Researcher: The target is an anti-sigma factor antagonist from Leptolyngbyaceae.

Target sequence: MVSANTTVQVLTPSGILDGTQAEEIRSQVDHALSAGATTLLMDLKDTTFVDSSGLGTLVSVLKKLRAQGGDMFVCSINPQVKMLFELTSMDQVFQIFKDREAFEISQ

Starting minibinder sequence: SDDEEEEIEAFIEKFLKELRKLVKKKFPSKIKELRKKFIKLVDSDDEDEIFKVIKAFMKILAEAYQAVLKKLKKKS

Structure prediction before any mutation:
Amino acid sequence: MVSANTTVQVLTPSGILDGTQAEEIRSQVDHALSAGATTLLMDLKDTTFVDSSGLGTLVSVLKKLRAQGGDMFVCSINPQVKMLFELTSMDQVFQIFKDREAFEISQ
Amino acid sequence: SDDEEEEIEAFIEKFLKELRKLVKKKFPSKIKELRKKFIKLVDSDDEDEIFKVIKAFMKILAEAYQAVLKKLKKKS
């Protein structure tokens, strides 16, 4: 059995994940996919809040990764973002890790 | 200072607890409905409907935020 050498791209958006960041995130995702990435980690350690455009972007990116046989994961959400994810059911859509280290251990 | 950071963290914890309580009290059926709709839609090609559901969640949260802010300011 060959060990999986999955290429993981990590994105670390900062501040409020909103519509102004959506274009940059989509560009970074397209670049990662063209470079062969199959897994994306959204490391939200520097993200203070996520608005409706940001949530929509996260869902759109997840669907894009899965359409190509990959997946997207999230880590390092603060208490405000955690509550937002729980209320909107994003915690049932994304697999969320405590931090990047927990994600890496799970892979 | 450390005392100020602890007071801010305590306020945030209290605010989030009150917000969760208010959403569950005021919008329990709507939140449950939206969650069902979102989970059904997430696997679909209808991204416009997915975004509409997300906006509906955020509208409820915005209303709840304002109500909790008023409640906490009145107690001071």

Modeller: The structures, and whether each mutation strengthens, weakens or preserves binding, are computed rather than measured.

Researcher: Is L19T in the binder bad news for binding?

Modeller: No, it is predicted to be good news, and it carries forward. In the binder's first helix, the smaller, more polar threonine rests against target Met83, as leucine does. Binder Tyr65 gains a hydrogen bond to target Gln80 and contact with Met83, so the benefit may be indirect.

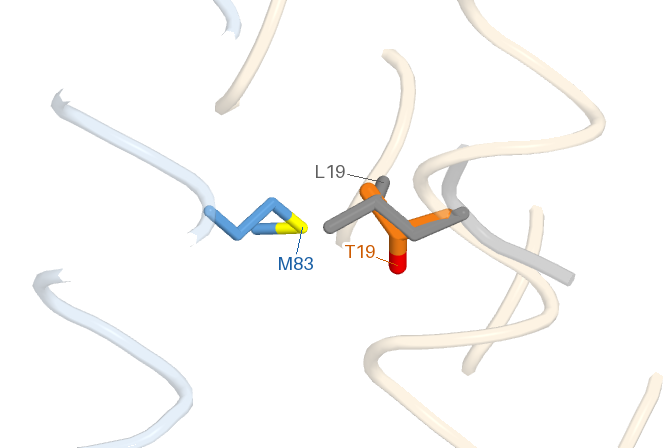
L19T beside target Met83, with the old side chain gray, the new one orange and the target's residues blue. Throughout, dashed lines are the polar contacts of just the one model drawn; some don't hold up in repeat predictions, and the text doesn't count them.

Researcher: Suppose someone swaps in F38T. Is that an upgrade?

Modeller: No, a predicted downgrade. Phe38, in the binder's second helix, spans target Val59, Met90 and Val93, while threonine reaches only Met90. It is probably too small to cover this hydrophobic patch.

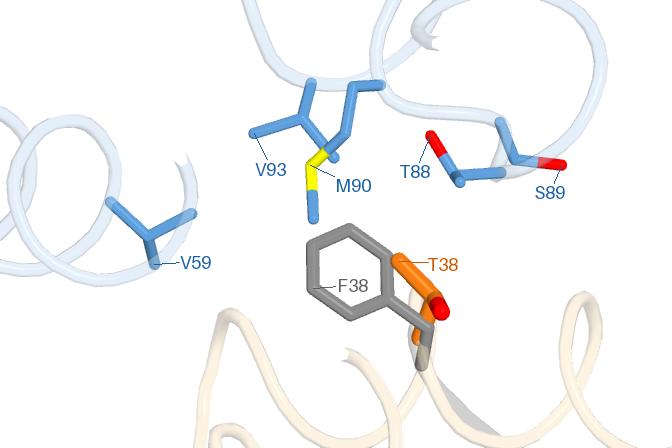
F38T with target Val59, Met90 and Val93.

Researcher: Does the R20F mutant bind less or more avidly than the best design so far?

Modeller: Less avidly, by prediction. Arg20, in the binder's first helix, lies against target Met83 and forms a salt bridge with Glu86. Phenylalanine contacts target Met83, Leu84 and Leu87, but the bridge disappears, and binder Tyr65 loses its hold on target Gln80 and Met83. The extra hydrophobic contact apparently cannot repay those losses.

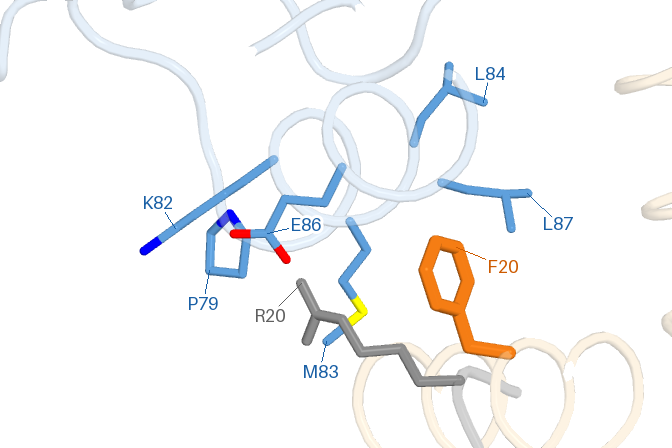
R20F with target Met83, Leu84, Glu86 and Leu87.

Researcher: My colleague thinks the E47D mutant binds more poorly than the best design so far. Is that true?

Modeller: No, predicted binding is comparable, and the binder keeps Glu47. This third-helix glutamate only grazes target Ser60. The shorter aspartate forms a salt bridge with target Lys63, but binder Val42 loses its backbone hydrogen bond to that lysine, which may cancel the gain.

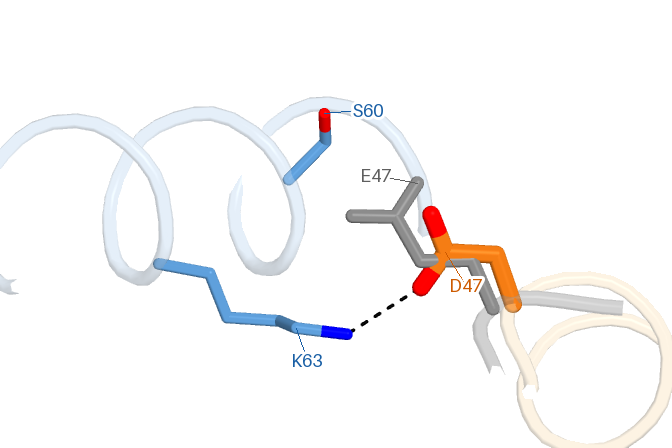
E47D with target Ser60 and Lys63.

Researcher: Is I39H bad news for binding?

Modeller: Yes, the prediction is unfavorable. Ile39, in the binder's second helix, sits against target Ser89, whereas histidine merely brushes Ser89 and Gln92. Binder Arg35 gains a hydrogen bond to target Ser89 but stops packing against Leu87, and binder Val42 loses target Val93. Looser packing is a plausible cause.

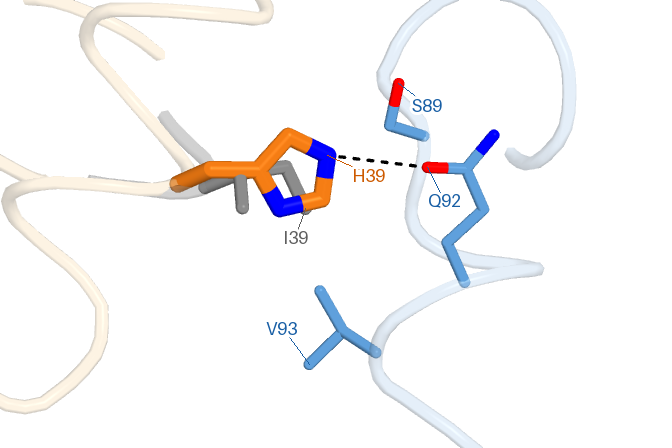
I39H with target Ser89, Gln92 and Val93.

Researcher: Would swapping in L16K be an upgrade?

Modeller: No, a large computed downgrade. Leu16, in the binder's first helix, nestles against target Pro79, Gln80 and Met83, and lysine retains only Met83. Binder Arg20 and Arg35 also lose packing against target Met83 and Leu87, respectively. This site seems to suit a branched hydrophobic side chain much better than a flexible, charged one.

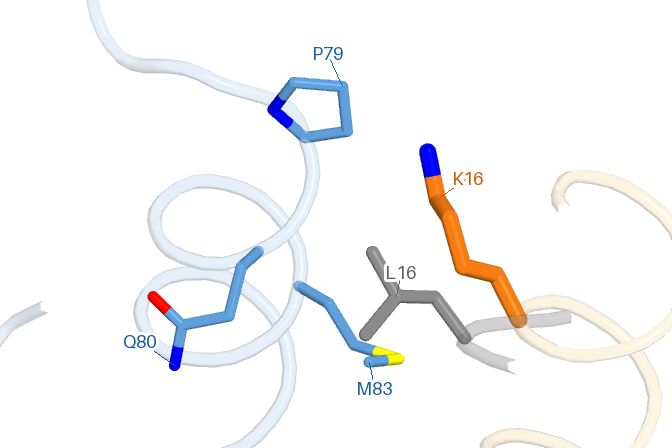
L16K with target Pro79, Gln80 and Met83.

Researcher: Does I54N make the binder hold on less or more avidly?

Modeller: Far less avidly, as modelled. Ile54, in the binder's third helix, contacts target Ser52, Leu55 and Met90, and asparagine loses Met90. Placing an amide against a largely nonpolar surface probably costs it favorable interactions with water without replacing them.

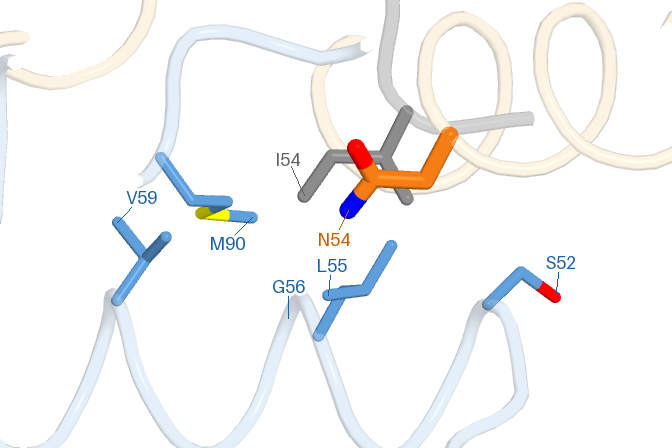
I54N with target Ser52, Leu55 and Met90.

Researcher: Is my colleague right that the F57M mutant binds more poorly than the best design so far?

Modeller: No, it is predicted to bind more strongly, so F57M joins L19T. Both side chains meet target Thr88 from the binder's third helix. Binder Arg35, Met58 and Leu61 gain packing against target Thr88, Leu55 and Leu84, respectively, although Arg35 loses hydrogen bonds to the target backbone at Glu86 and Leu87. Flexible methionine may let its neighbors settle more closely than the rigid ring does.

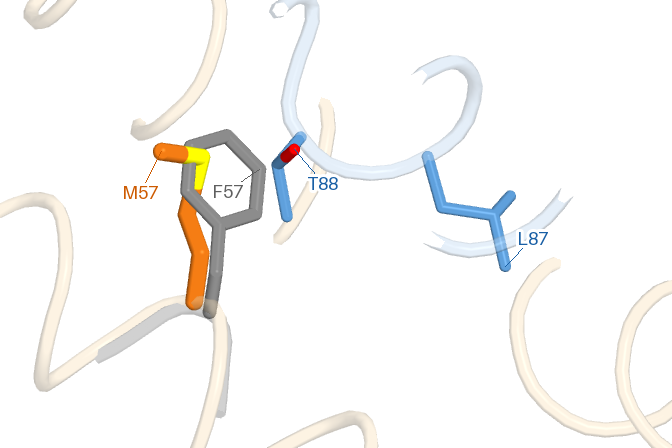
F57M with target Leu87 and Thr88.

Researcher: Does Y65M spell bad news for binding?

Modeller: No, good news in the prediction, and it is kept. At this third-helix binder position, tyrosine and methionine both lie against target Phe49 and Met83. Methionine suits such nonpolar partners, but the unchanged contacts do not explain the improvement.

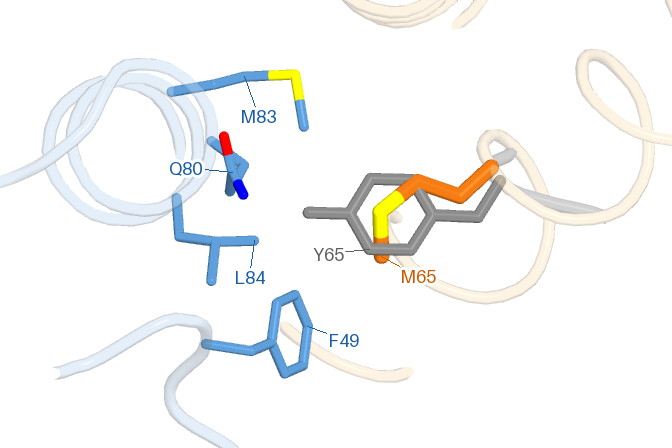
Y65M with target Phe49, Gln80, Met83 and Leu84.

Researcher: Suppose F27N, I31M and L61I go in together. Is that an upgrade?

Modeller: Yes, a predicted upgrade, and all three carry forward. Binder position 27, in a loop, has no lasting target contact either way, and position 31, in the second helix, still only skims target Leu87. In the third helix, binder Ile61 keeps leucine's contact with target Leu87 but drops Leu84. Binder Val23 gains target Leu87, while binder Phe51 loses target Ser52. No single mutation can take the credit.

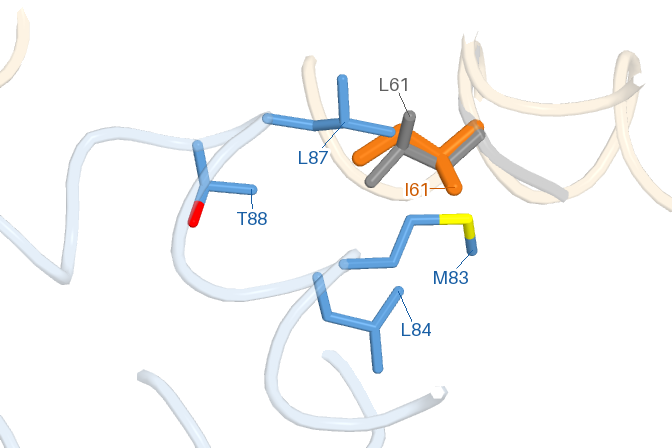
L61I with target Met83, Leu84, Leu87 and Thr88.

Researcher: With I39L, K55E and A62I, does the mutant bind less or more avidly than the best design so far?

Modeller: About equally avidly, by computation, so none is kept. Binder Leu39 retains target Ser89 and adds Gln92. In the binder's third helix, position 55 grazes target Ser52 with either charge, and position 62 still has no steady partner. Binder Phe51 picks up target Ser53, but the added contacts bring no evident net benefit.

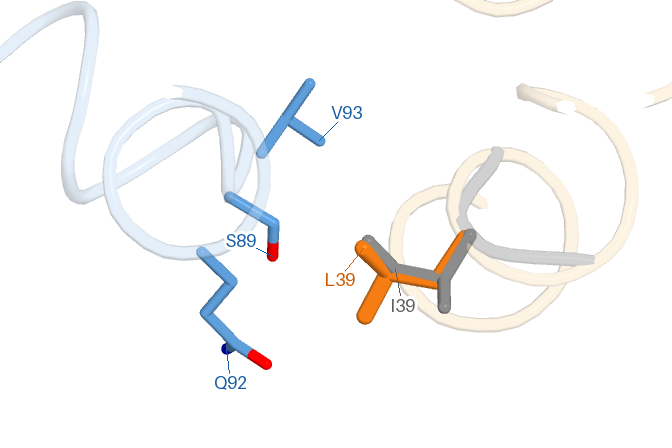
I39L with target Ser89, Gln92 and Val93.

Researcher: My colleague expects K17R, I39L and I50L together to weaken binding. Do they?

Modeller: No, modelled binding is comparable, and the best design so far stands. Binder position 17, in the first helix, makes no stable target contact before or after, and Leu39 again adds target Gln92. In the third helix, binder position 50 shifts from target Lys63 to Val59, and binder Glu47 gains a hydrogen bond to target Ser60. These conservative mutations may simply exchange similar interactions.

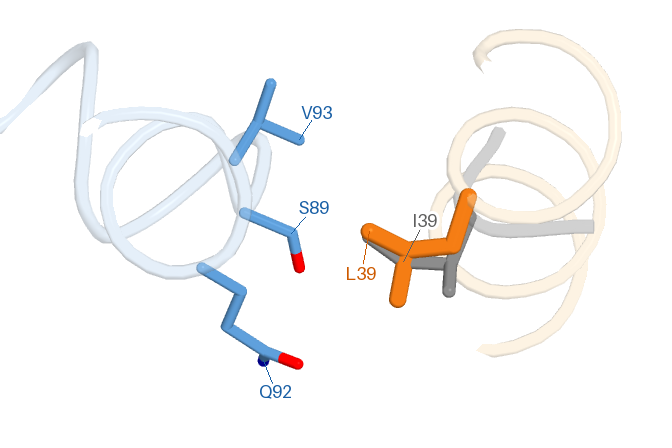
I39L beside target Ser89, Gln92 and Val93.

Researcher: Is the combination of R20N, I50D and M65W bad news?

Modeller: Yes, very bad news for predicted binding. Binder Asn20 loses arginine's contact with target Met83 and its bridge to Glu86, and just brushes Leu87. Binder Asp50 replaces packing against target Lys63 with a salt bridge, but binder Glu47 and Val42 lose their bonds to that lysine, while the backbone of binder Leu41 gains one. Binder Trp65 adds target Leu84 to Phe49 and Met83. Losing Arg20 may hurt, as R20F suggests, but the three effects cannot be separated.

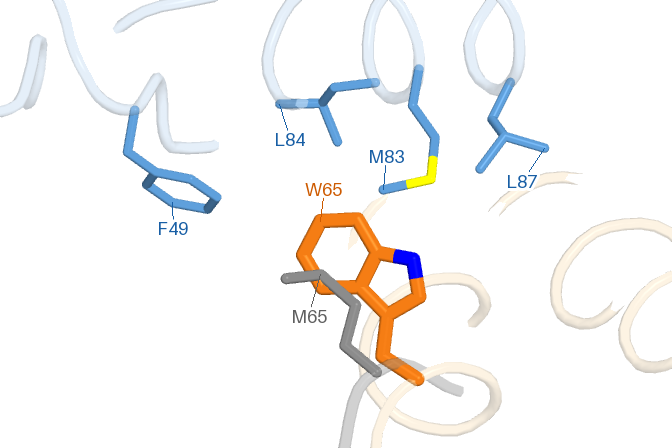
M65W with target Phe49, Met83, Leu84 and Leu87.

Researcher: If someone swaps in I12Q, is that an upgrade?

Modeller: No, more of a wash in the prediction, so it is left out. Ile12, in the binder's first helix, hardly reaches target Gln80, and glutamine makes no persistent contact. There is probably little to lose at this edge.

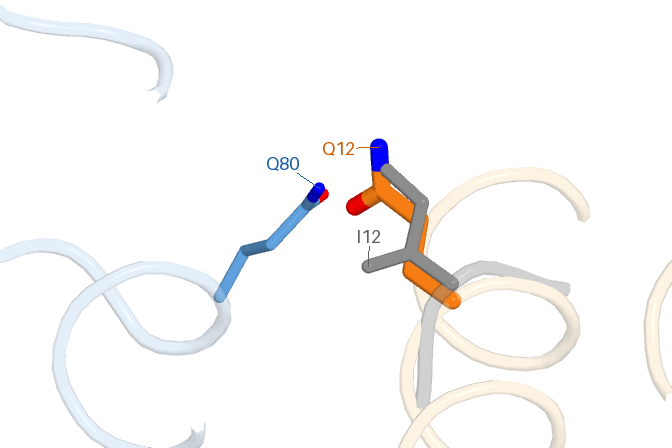
I12Q with target Gln80.

Researcher: Does the A10K mutant bind less or more avidly than the best design so far?

Modeller: It is expected to bind about equally, so the binder keeps Ala10. Neither residue engages the target steadily from this first-helix position, which may be why the charge is tolerated. Binder Phe51 regains target Ser52 without a clear benefit.

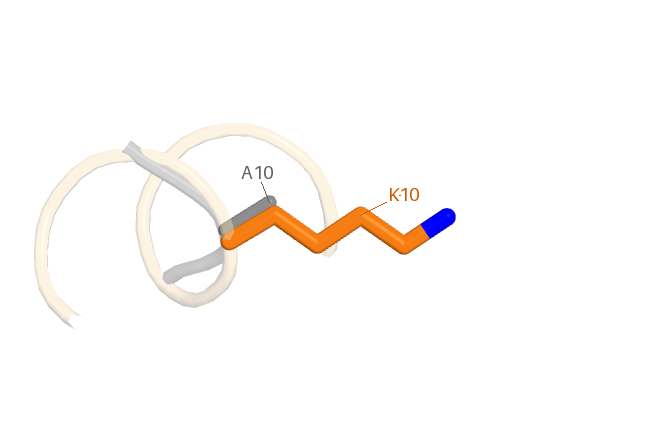
A10K, with no target residue close enough to be drawn.

Researcher: Is it true, as my colleague thinks, that I39L alone weakens binding?

Modeller: No, computed binding is comparable, and the binder keeps Ile39. Leucine holds target Ser89 and adds Gln92, while binder Arg35 loses packing against target Leu87. Unlike histidine, another aliphatic residue seems an even trade here.

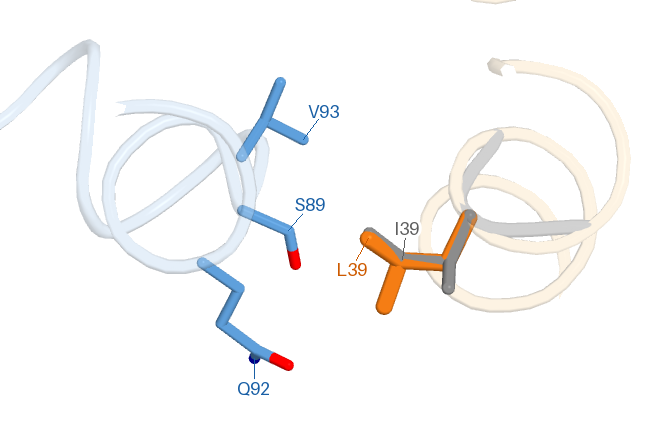
I39L near target Ser89, Gln92 and Val93.

Researcher: Which design is best overall?

Modeller: The one carrying L19T, F27N, I31M, F57M, L61I and Y65M. It is predicted to bind far better than the start, and its interface is modelled with confidence.

Final sequence: SDDEEEEIEAFIEKFLKETRKLVKKKNPSKMKELRKKFIKLVDSDDEDEIFKVIKAMMKIIAEAMQAVLKKLKKKS

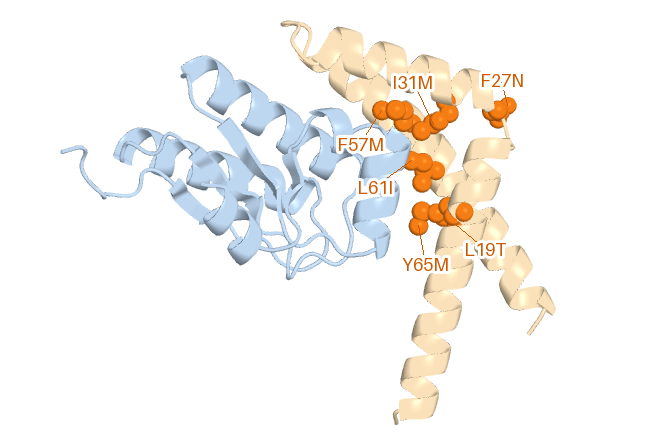
The final complex, with the target pale blue, the binder pale orange and side chains that differ from the start as orange spheres.

Researcher: What does this target want from a binder?

Modeller: The predictions favor hydrophobic anchors on all three binder helices: Leu16 against target Pro79, Gln80 and Met83; a large residue like Phe38 across target Val59, Met90 and Val93; and Ile54 against target Leu55 and Met90. Bigger is not always better, since methionine is preferred to the starting aromatics at binder positions 57 and 65, and threonine to leucine at 19.

Around that core, they favor binder Arg20 pairing with target Glu86, and isoleucine or leucine at binder position 39. In the final model, binder Arg35 also bonds to the target backbone at Leu87, while binder Glu47 and the backbones of Val42 and Ser44 hold target Lys63.

They argue against polar or charged replacements for the anchors, histidine at binder position 39, and giving up binder Arg20 for more hydrophobic contact. The mutations at peripheral binder positions 10 and 12 make little predicted difference, and any new contact needs weighing against those it displaces.